Researcher: The target is an Imm50 family immunity protein from Chromobacterium, possibly a single domain of it: MKIQKDIISNVFFLDKIYDGLWDRIWDDGVDLIRLEFSPMSDLLRFVIKVRKEPSAPPKKWVVCNYIHIMFVVQVPRNLKALQNEVISDDCNPIDLVIESSAEGYVSVVMSGGMDVSFSASAISVSEITPG

The starting design is a 94-residue minibinder: HSESYKRLRAIENKHAARAEKAYDNGASKETLIKLLEEYGDEAEKELKKSKDPENERHFVIVLHGLIKMLFIDEDIEVEVYVEDLKWYFIIRFL

Structure prediction before any mutation:
């Protein structure tokens, strides 16, 4: 699992709720919960569950065992998706790679119960919710 | 990526750092809104120079997400719009 921090917009809260330990956020694994391609708007949204319990959650999050992160992806290209296994709403473990490619564009690769790959011009965190 | 996009990213990173610091210091809602307005005003200058729809869309997405993050302790609804290179947002505190 390799998720490059500096190419993702709006990451400061993820860093904060896990005590600035960016690489440790992903240690307990992630699940792909939702993936939506919006071709008319040239956007892709995906939601992951982060299994690691937040170490410093916001005060209003009374009970927070994990989080969901929604990513918004701009100008997704070469989208390939293959479902390898029967998946459920809450259990679709993946190995997630988000890293820079040439000229500062973005590469996203998911491997596991579902294989997904695409390139993009930009990726940002649009929402974080407790679970 | 274009030079205009790189400048927009620099503006974004600058104001994200300012917003994070203000949040950490317990800034009021009014202060956080003012910082969001300063980000939007600086970004708008770049959008007016480039007139690039992709940059405009990026700004809308990032601003919407930043508002959600800054008010993570609040119950809010957020809308962000750009029309004719003029930006605005609506935050509804519930």
């Amino acid at each position: 699992m390799k998720i490059q921090k500096d190419i993702i917009s709006n990451v400061f809260f993820l860093d904060k709720i896990y005590d600035g330990l960016w690489d440790r956020i992903w240690d307990d694994g992630v699940d792909l919960i939702r993936l939506e391609f919006s071709p008319m708007s040239d956007l892709l949204r995906f939601v992951i569950k982060v299994r690691k319990e937040p170490s410093a959650p916001p005060k209003k999050w009374v009970v927070c065992n994990y989080i969901h992160i929604m990513f918004v992806v701009q100008v997704p290209r070469n989208l390939k998706a293959l479902q390898n296994e029967v998946i459920s709403d809450d259990c679709n473990p993946i190995d997630l790679v988000i890293e820079s490619s040439a000229e500062g564009y973005v590469s996203v690769v998911m491997s596991g119960g579902m294989d997904v790959s695409f390139s993009a011009s930009a990726i940002s965190v649009s929402e974080i919710t407790p679970g | 990526h274009s030079e205009s996009y790189k400048r927009l990213r620099a503006i974004e990173n600058k104001h994200a750092a300012r917003a994070e610091k203000a949040y950490d210091n317990g800034a009021s809602k009014e202060t956080l809104i003012k910082l969001l307005e300063e980000y939007g005003d600086e970004a708008e200058k770049e959008l007016k120079k480039s007139k690039d729809p992709e940059n405009e869309r990026h700004f809308v997405i990032v601003l919407h997400g930043l508002i959600k993050m800054l008010f993570i302790d609040e119950d809010i609804e957020v809308e962000v719009y750009v029309e004719d290179l003029k930006w605005y947002f609506i935050i509804r505190f519930l």

How does it sit on the target?

Modeller: All the structures and effects we discuss are computed, not measured. The binder uses mainly helices 1 and 3. Along helix 1, Arg9 and Glu12 hydrogen-bond to target Ser9, while Glu20, Tyr23 and Asp24 meet target Phe12, Phe13 and Lys16. On helix 3, Arg57, His58 and Ile61 lie around target Ser41, Val72 and Gln74, and Leu66, Met69 and Leu70 rest against the target's two phenylalanines. The following loop reaches target Pro58 through Trp61. Each step is compared with the incumbent, the best design so far.

Researcher: Is the R9Y/R57N variant predicted to be the better binder?

Modeller: No, it is predicted to be comparable, so the starting design stays. In helix 1, Tyr9 keeps the arginine's hydrogen bond to the backbone of target Asp6 but loses the one to target Ser9. In helix 3, the shorter Asn57 no longer reaches target Ser41. A new salt bridge from binder Glu20 to target Lys16 may compensate.

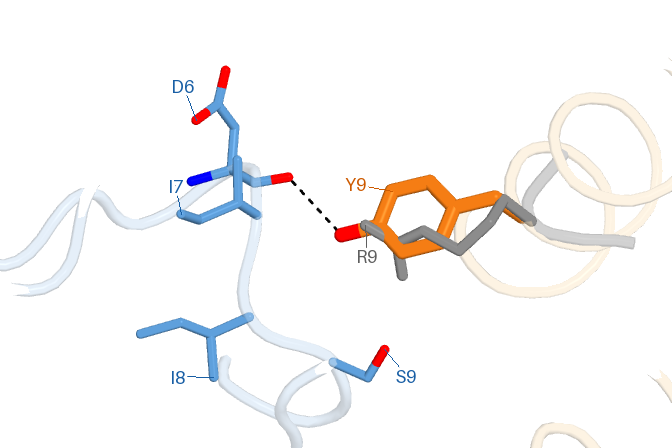
R9Y beside target Asp6 and Ser9, with the old side chain gray, the new one orange and target residues blue. In every panel, a dashed line is a polar contact in that particular model; the discussion ignores those that don't recur across predictions.

Researcher: What happens to affinity when M69S/E74N is introduced?

Modeller: Predicted affinity falls, and both changes are dropped. Met69 spans target Phe13, Val125, Glu127 and Ile128, whereas little Ser69 touches only target Phe12 and Phe13. Loop residue Asn74 gains a backbone hydrogen bond to target Lys60, but binder Asp73 loses its bond to target Lys59. Leaving a largely hydrophobic patch underfilled is the likely cost.

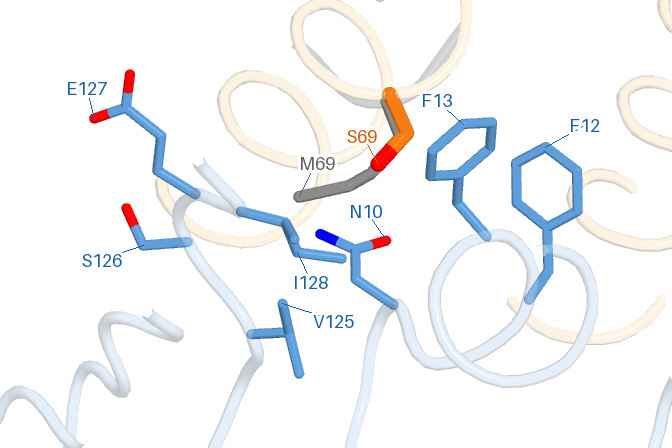
M69S among target Phe12, Phe13, Val125, Glu127 and Ile128.

Researcher: Can you tell me whether E54K/L70I improves or worsens binding?

Modeller: Neither; the prediction is neutral and the incumbent stands. Both positions are in helix 3. Residue 54 only grazes target Gln74 with either charge, and Ile70 trades the leucine's contact with target Phe12 for one with Phe13, a similar hydrophobic surface.

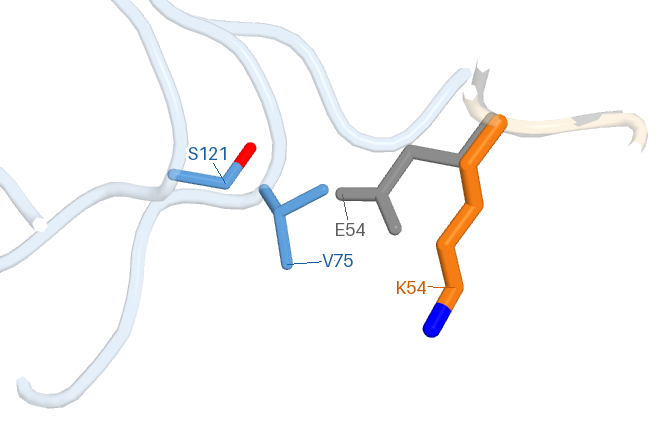
E54K near target Val75 and Ser121.

Researcher: Does E12S/M69T hurt or help the binder's hold on the target?

Modeller: It hurts badly in the prediction, so neither is kept. Ser12 makes no lasting contact where the glutamate hydrogen-bonded to target Ser9, and binder Arg9 lets go of that serine too. Thr69 retains only target Phe13. Both side chains seem too short, though their shares of the loss can't be separated.

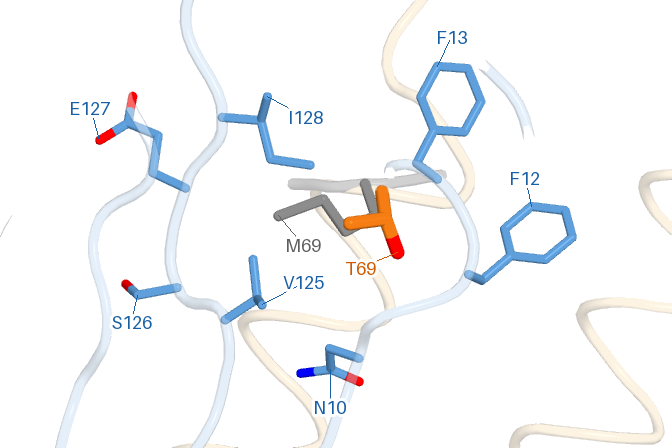
M69T with target Phe13, Val125, Glu127 and Ile128.

Researcher: Is this binder improved by I61S/L66A?

Modeller: It appears not; modelled binding worsens and the incumbent remains. Ser61 hydrogen-bonds to target Gln74 but gives up the isoleucine's packing there and on target Val72, while Ala66 withdraws from target Phe12. Binder Arg57 and His58 also lose their hydrogen bonds, suggesting that this stretch of helix 3 sits less securely.

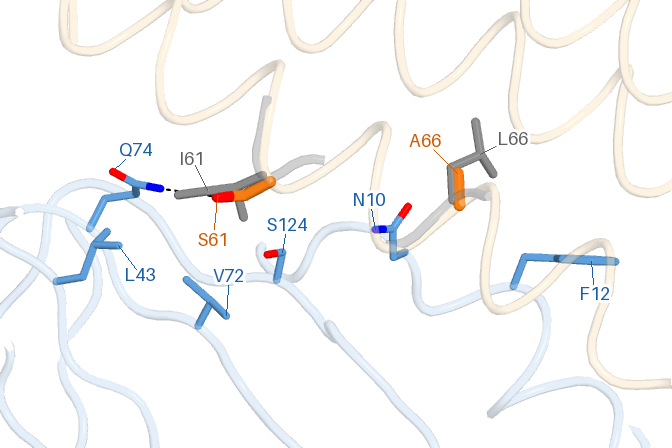
I61S and L66A with target Phe12, Val72 and Gln74.

Researcher: Does R57Q/D73N help or hurt?

Modeller: It is predicted to help, and this becomes the incumbent. Gln57 preserves the hydrogen bond to the backbone of target Ser41, adds one to target Gln74 and lies against target Leu43. Its amide can both donate and accept hydrogen bonds, which may suit that spot. In the loop, Asn73 still bonds to target Lys59 and Lys60 and now also packs against the latter. Either change could be responsible.

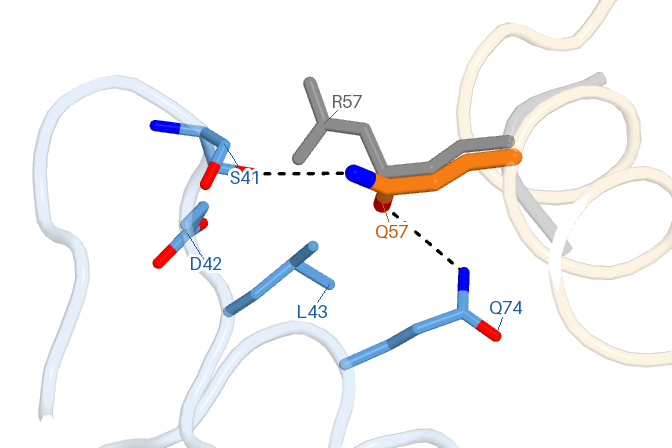
R57Q beside target Ser41, Leu43 and Gln74.

Researcher: Is H1Y/E12A predicted to make a better binder?

Modeller: No, it is predicted to be far worse and is discarded. At the N-terminus, His1 touches target Gly104, Tyr105 and Ser121, hydrogen-bonding to the last; Tyr1 keeps only Gly104. Ala12 cannot bond to target Ser9. Both shorter replacements for Glu12 have accompanied large losses, which points to that bond without proving it matters.

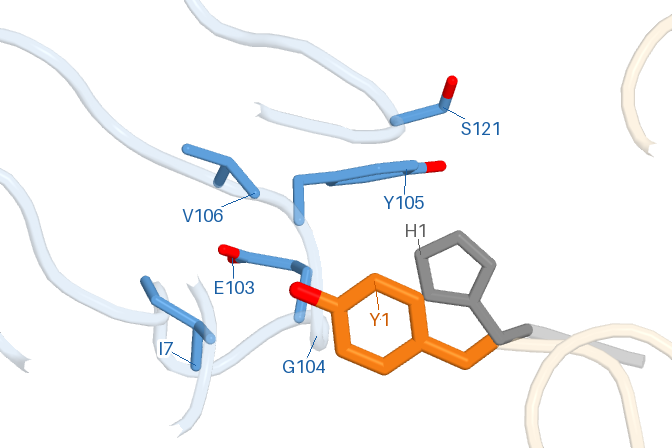
H1Y near target Gly104, Tyr105 and Ser121.

Researcher: What happens to affinity with E20V/N73P?

Modeller: Predicted affinity holds steady, so the incumbent is unchanged. Val20 forfeits the salt bridge to target Lys16 but adds target Phe13 to its packing against Phe12 and Lys16. Pro73 stays against target Lys60 without the asparagine's hydrogen bonds. Extra hydrophobic contact may balance the polar losses.

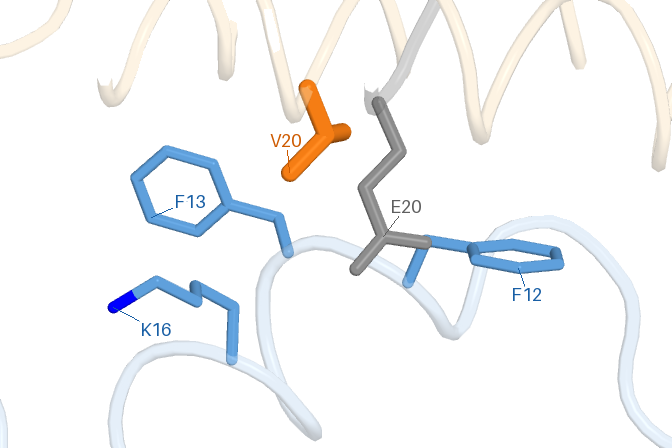
E20V facing target Phe12, Phe13 and Lys16.

Researcher: Does H1P/E54L improve or worsen binding?

Modeller: It improves predicted binding, and both changes carry forward. Pro1 touches only target Gly104, so the histidine's other contacts look dispensable. Leu54 keeps the glutamate's backbone hydrogen bond to target Gln74 and its packing on target Val75, a plausible partner for a nonpolar side chain. Binder Tyr5 also settles against target Ala122. The contacts don't show which change matters more.

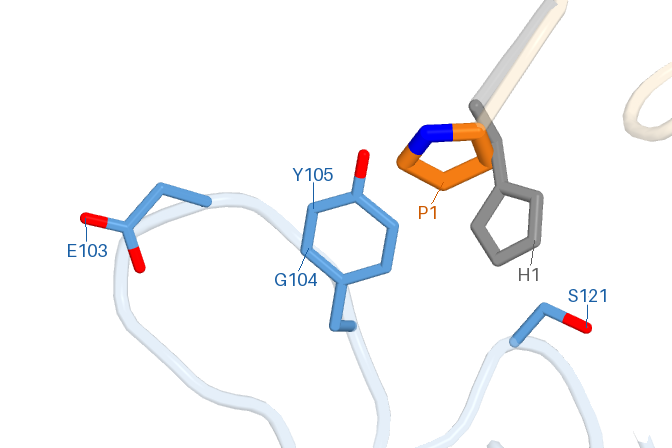
H1P with target Gly104, Tyr105 and Ser121.

Researcher: Would you say R9K/I61N hurts or helps?

Modeller: It is expected to hurt a great deal, so we keep the incumbent. Lys9 holds target Ser9 but loses the backbone of target Asp6. Polar Asn61 merely brushes target Val72 and Gln74, where isoleucine packed, and binder Gln57 loses its hydrogen bonds. As with serine, a polar residue at 61 seems to unsettle its neighbours.

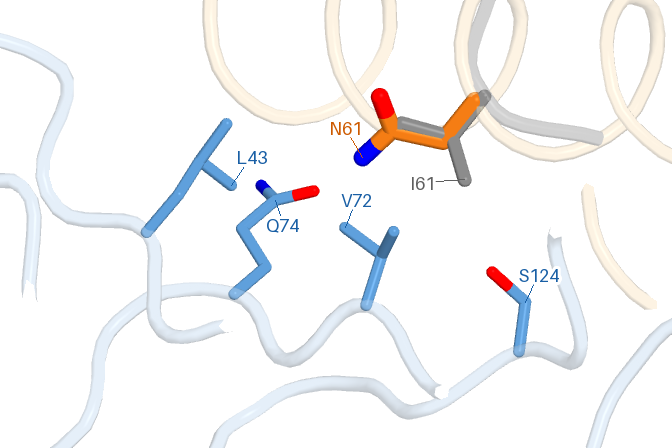
I61N among target Leu43, Val72, Gln74 and Ser124.

Researcher: Is the binder improved by I61G/I72V?

Modeller: It appears not; predicted binding worsens sharply, and the pair is set aside. Gly61 has no side chain to cover target Val72 and may also loosen helix 3. In the loop, Val72 keeps target Phe13 and Pro58 but falls short of target Trp61, which isoleucine reached. Binder Lys68 also loses its salt bridge to target Glu127.

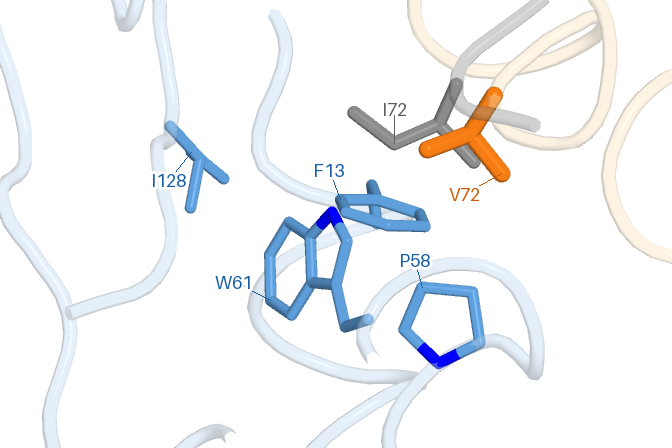
I72V beside target Phe13, Pro58 and Trp61.

Researcher: Does E20P/D24E help or hurt?

Modeller: It hurts predicted binding, and the incumbent stays. Glu24 preserves the aspartate's salt bridge to target Lys16. Pro20 touches target Phe12 and Phe13 but leaves Lys16, and binder Tyr23 loses its packing on target Phe13 and Lys16. Valine was tolerated without a salt bridge, so proline distorting helix 1 is the likelier explanation.

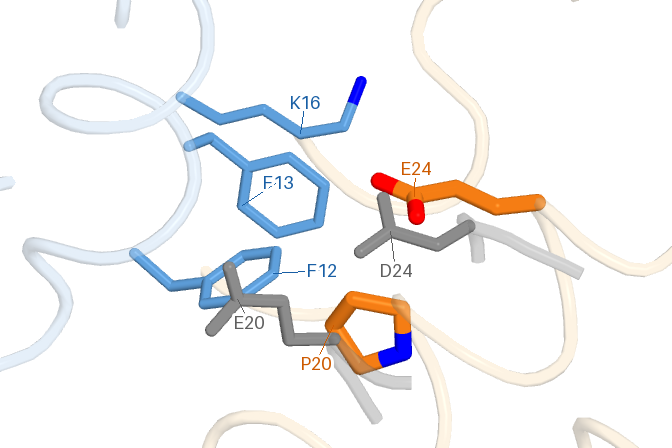
E20P and D24E opposite target Phe12, Phe13 and Lys16.

Researcher: Is the E20Q/Q57S variant predicted to bind better?

Modeller: No, much worse, so it goes no further. Gln20 keeps target Phe12 but loses Lys16 without gaining Phe13. Ser57 hardly reaches target Gln74 and gives up the glutamine's links to target Ser41 and Leu43. A short asparagine at 57 was tolerated in place of arginine, so the serine may not explain everything.

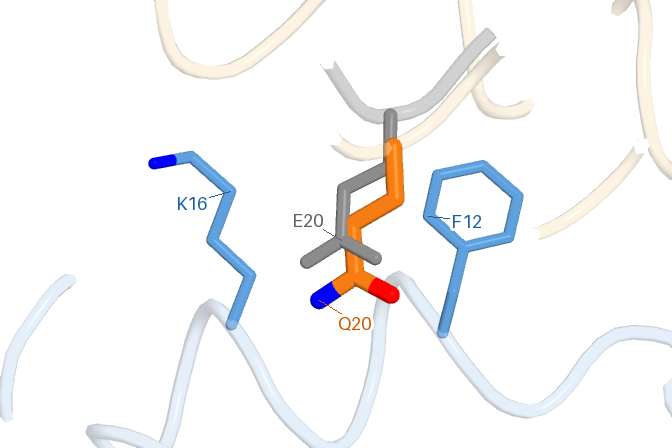
E20Q next to target Phe12 and Lys16.

Researcher: What does L66A/K68L do to affinity?

Modeller: Computed affinity stays level, and the incumbent is retained. Ala66 again leaves target Phe12, while Leu68 replaces the salt bridge to target Glu127 with simple packing. Neither original contact looks essential, which suggests that the earlier I61S/L66A loss came mostly from position 61.

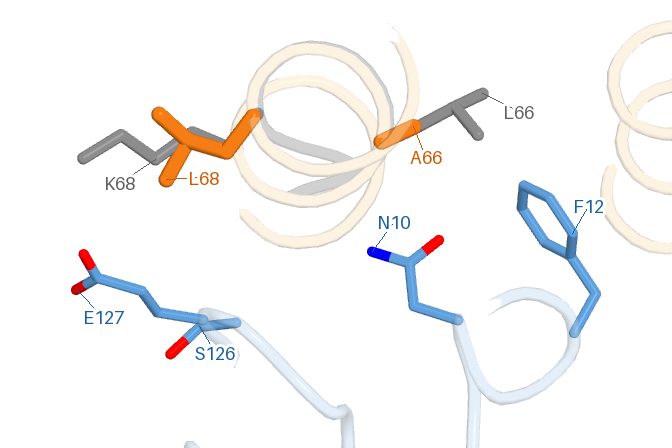
K68L and L66A near target Phe12 and Glu127.

Researcher: Can you tell me whether H58N/N73H improves or worsens binding?

Modeller: It worsens modelled binding, so neither is adopted. In the incumbent, His58 hydrogen-bonds to target Ser9 and Gln74; Asn58 bonds only to Gln74. His73 leaves target Lys59 and Lys60 for Pro58. Proline at 73 lost the same hydrogen bonds without evident harm, so the cost may lie in leaving Lys60 altogether, or at position 58.

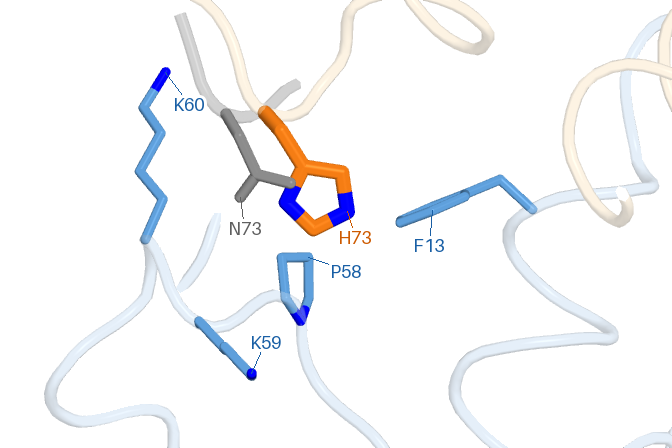
N73H beside target Pro58, Lys59 and Lys60.

Researcher: Does Q57F/L66N hurt or help?

Modeller: It hurts severely in the prediction, and the incumbent holds. The variant has no reliable bound arrangement, so its contacts can't be read. Phenylalanine could not make the side-chain hydrogen bonds of Gln57 to target Ser41 and Gln74, and asparagine puts a polar group where Leu66 met target Phe12, but either explanation is conjecture.

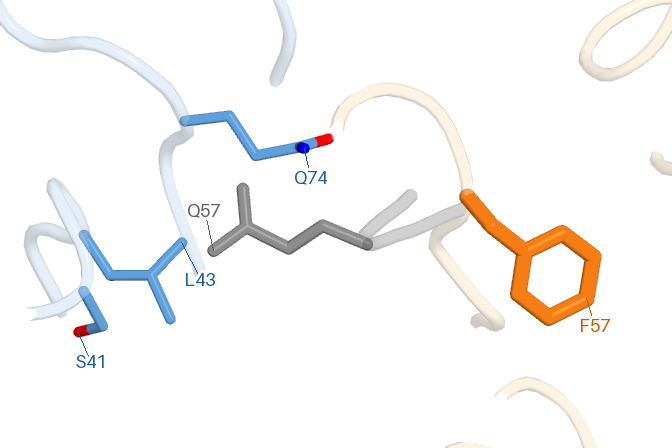
Q57F laid onto the incumbent's pose, with target Ser41, Leu43 and Gln74.

Researcher: Is this binder improved by E20M/E74D?

Modeller: It appears so in the prediction, making this the new incumbent. Met20 gives up the salt bridge but lies across target Phe12, Phe13 and Lys16, and binder Ala16 now meets target Phe12. Asp74, like the glutamate, only skims target Lys60, so methionine is the likelier contributor. Valine touched the same residues with no net gain; a longer, flexible chain may fit the rings better.

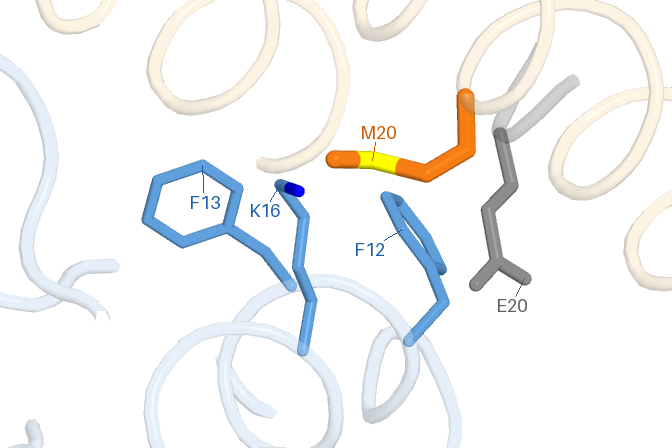
E20M against target Phe12, Phe13 and Lys16.

Researcher: Does K49R/I90S help or hurt?

Modeller: It helps, as predicted binding goes, and both changes join the incumbent. Position 49 is in helix 2 and position 90 in strand 2, and neither has a lasting contact with the target before or after. The contacts don't explain this gain.

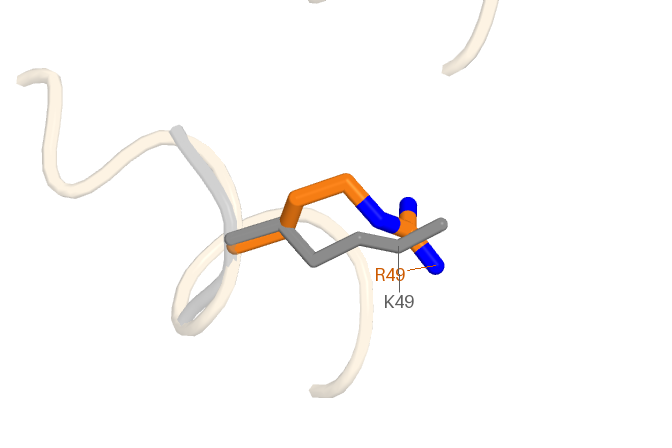
K49R, with no target residue close enough to be drawn.

Researcher: Is L54M/D75N predicted to give the better binder?

Modeller: No, it is predicted to be worse and is not kept. Met54 retains the leucine's contacts and adds packing against target Gln74. In the loop, Asn75 reduces the aspartate's salt bridge with target Lys60 to a neutral hydrogen bond. Losing that charge pair is the more visible cost, though methionine may contribute.

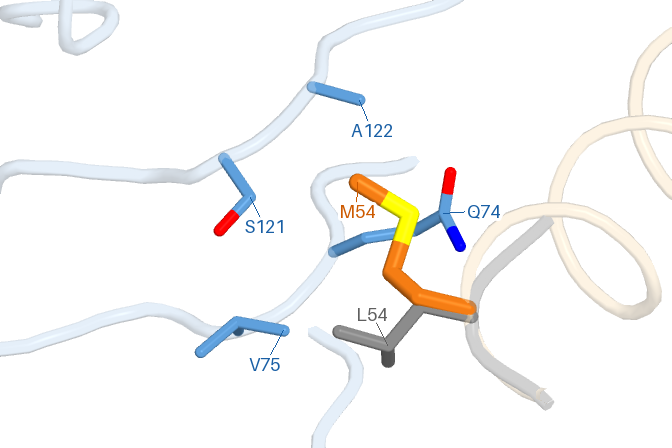
L54M near target Gln74, Val75 and Ala122.

Researcher: Which design is best overall?

Modeller: The one carrying H1P/E20M/K49R/E54L/R57Q/D73N/E74D/I90S. It is predicted to bind far better than the start, with a confidently modelled interface. Its sequence is: PSESYKRLRAIENKHAARAMKAYDNGASKETLIKLLEEYGDEAEKELKRSKDPLNEQHFVIVLHGLIKMLFINDDIEVEVYVEDLKWYFSIRFL

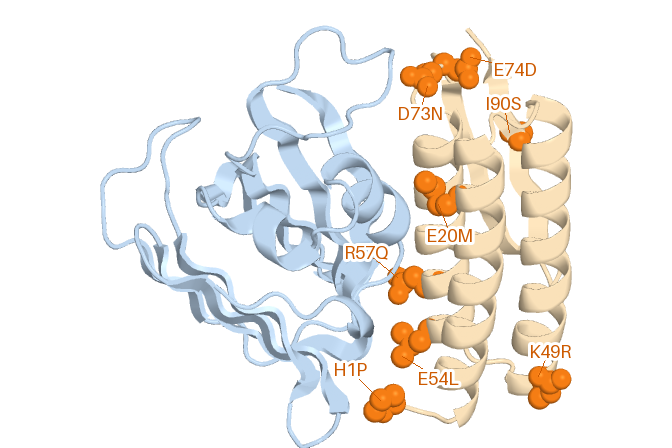
The final complex, with the target pale blue, the binder pale orange and side chains that differ from the start as orange spheres.

Researcher: What does this target want from a binder?

Modeller: Changes came in pairs, so individual roles are inferred. The predictions favor hydrophobic cover around target Phe12 and Phe13, supplied by binder Met20, Met69 and Ile72, with Met69 long enough to reach target Val125 and Ile128. On the target's strands, they favor binder Ile61 against Val72 and binder Leu54 against Val75.

Around that packing, they favor polar side chains with enough reach: binder Glu12 and His58 to target Ser9, and binder Gln57 to target Ser41 and Gln74. Acidic binder residues at 24 and 75 complement target Lys16 and Lys60. Binder positions 9, 66, 68 and 70 each tolerate at least one substitution.

The predictions argue against small or polar residues at binder positions 61 and 69, shortening Glu12, serine or phenylalanine at 57, and proline in the middle of helix 1.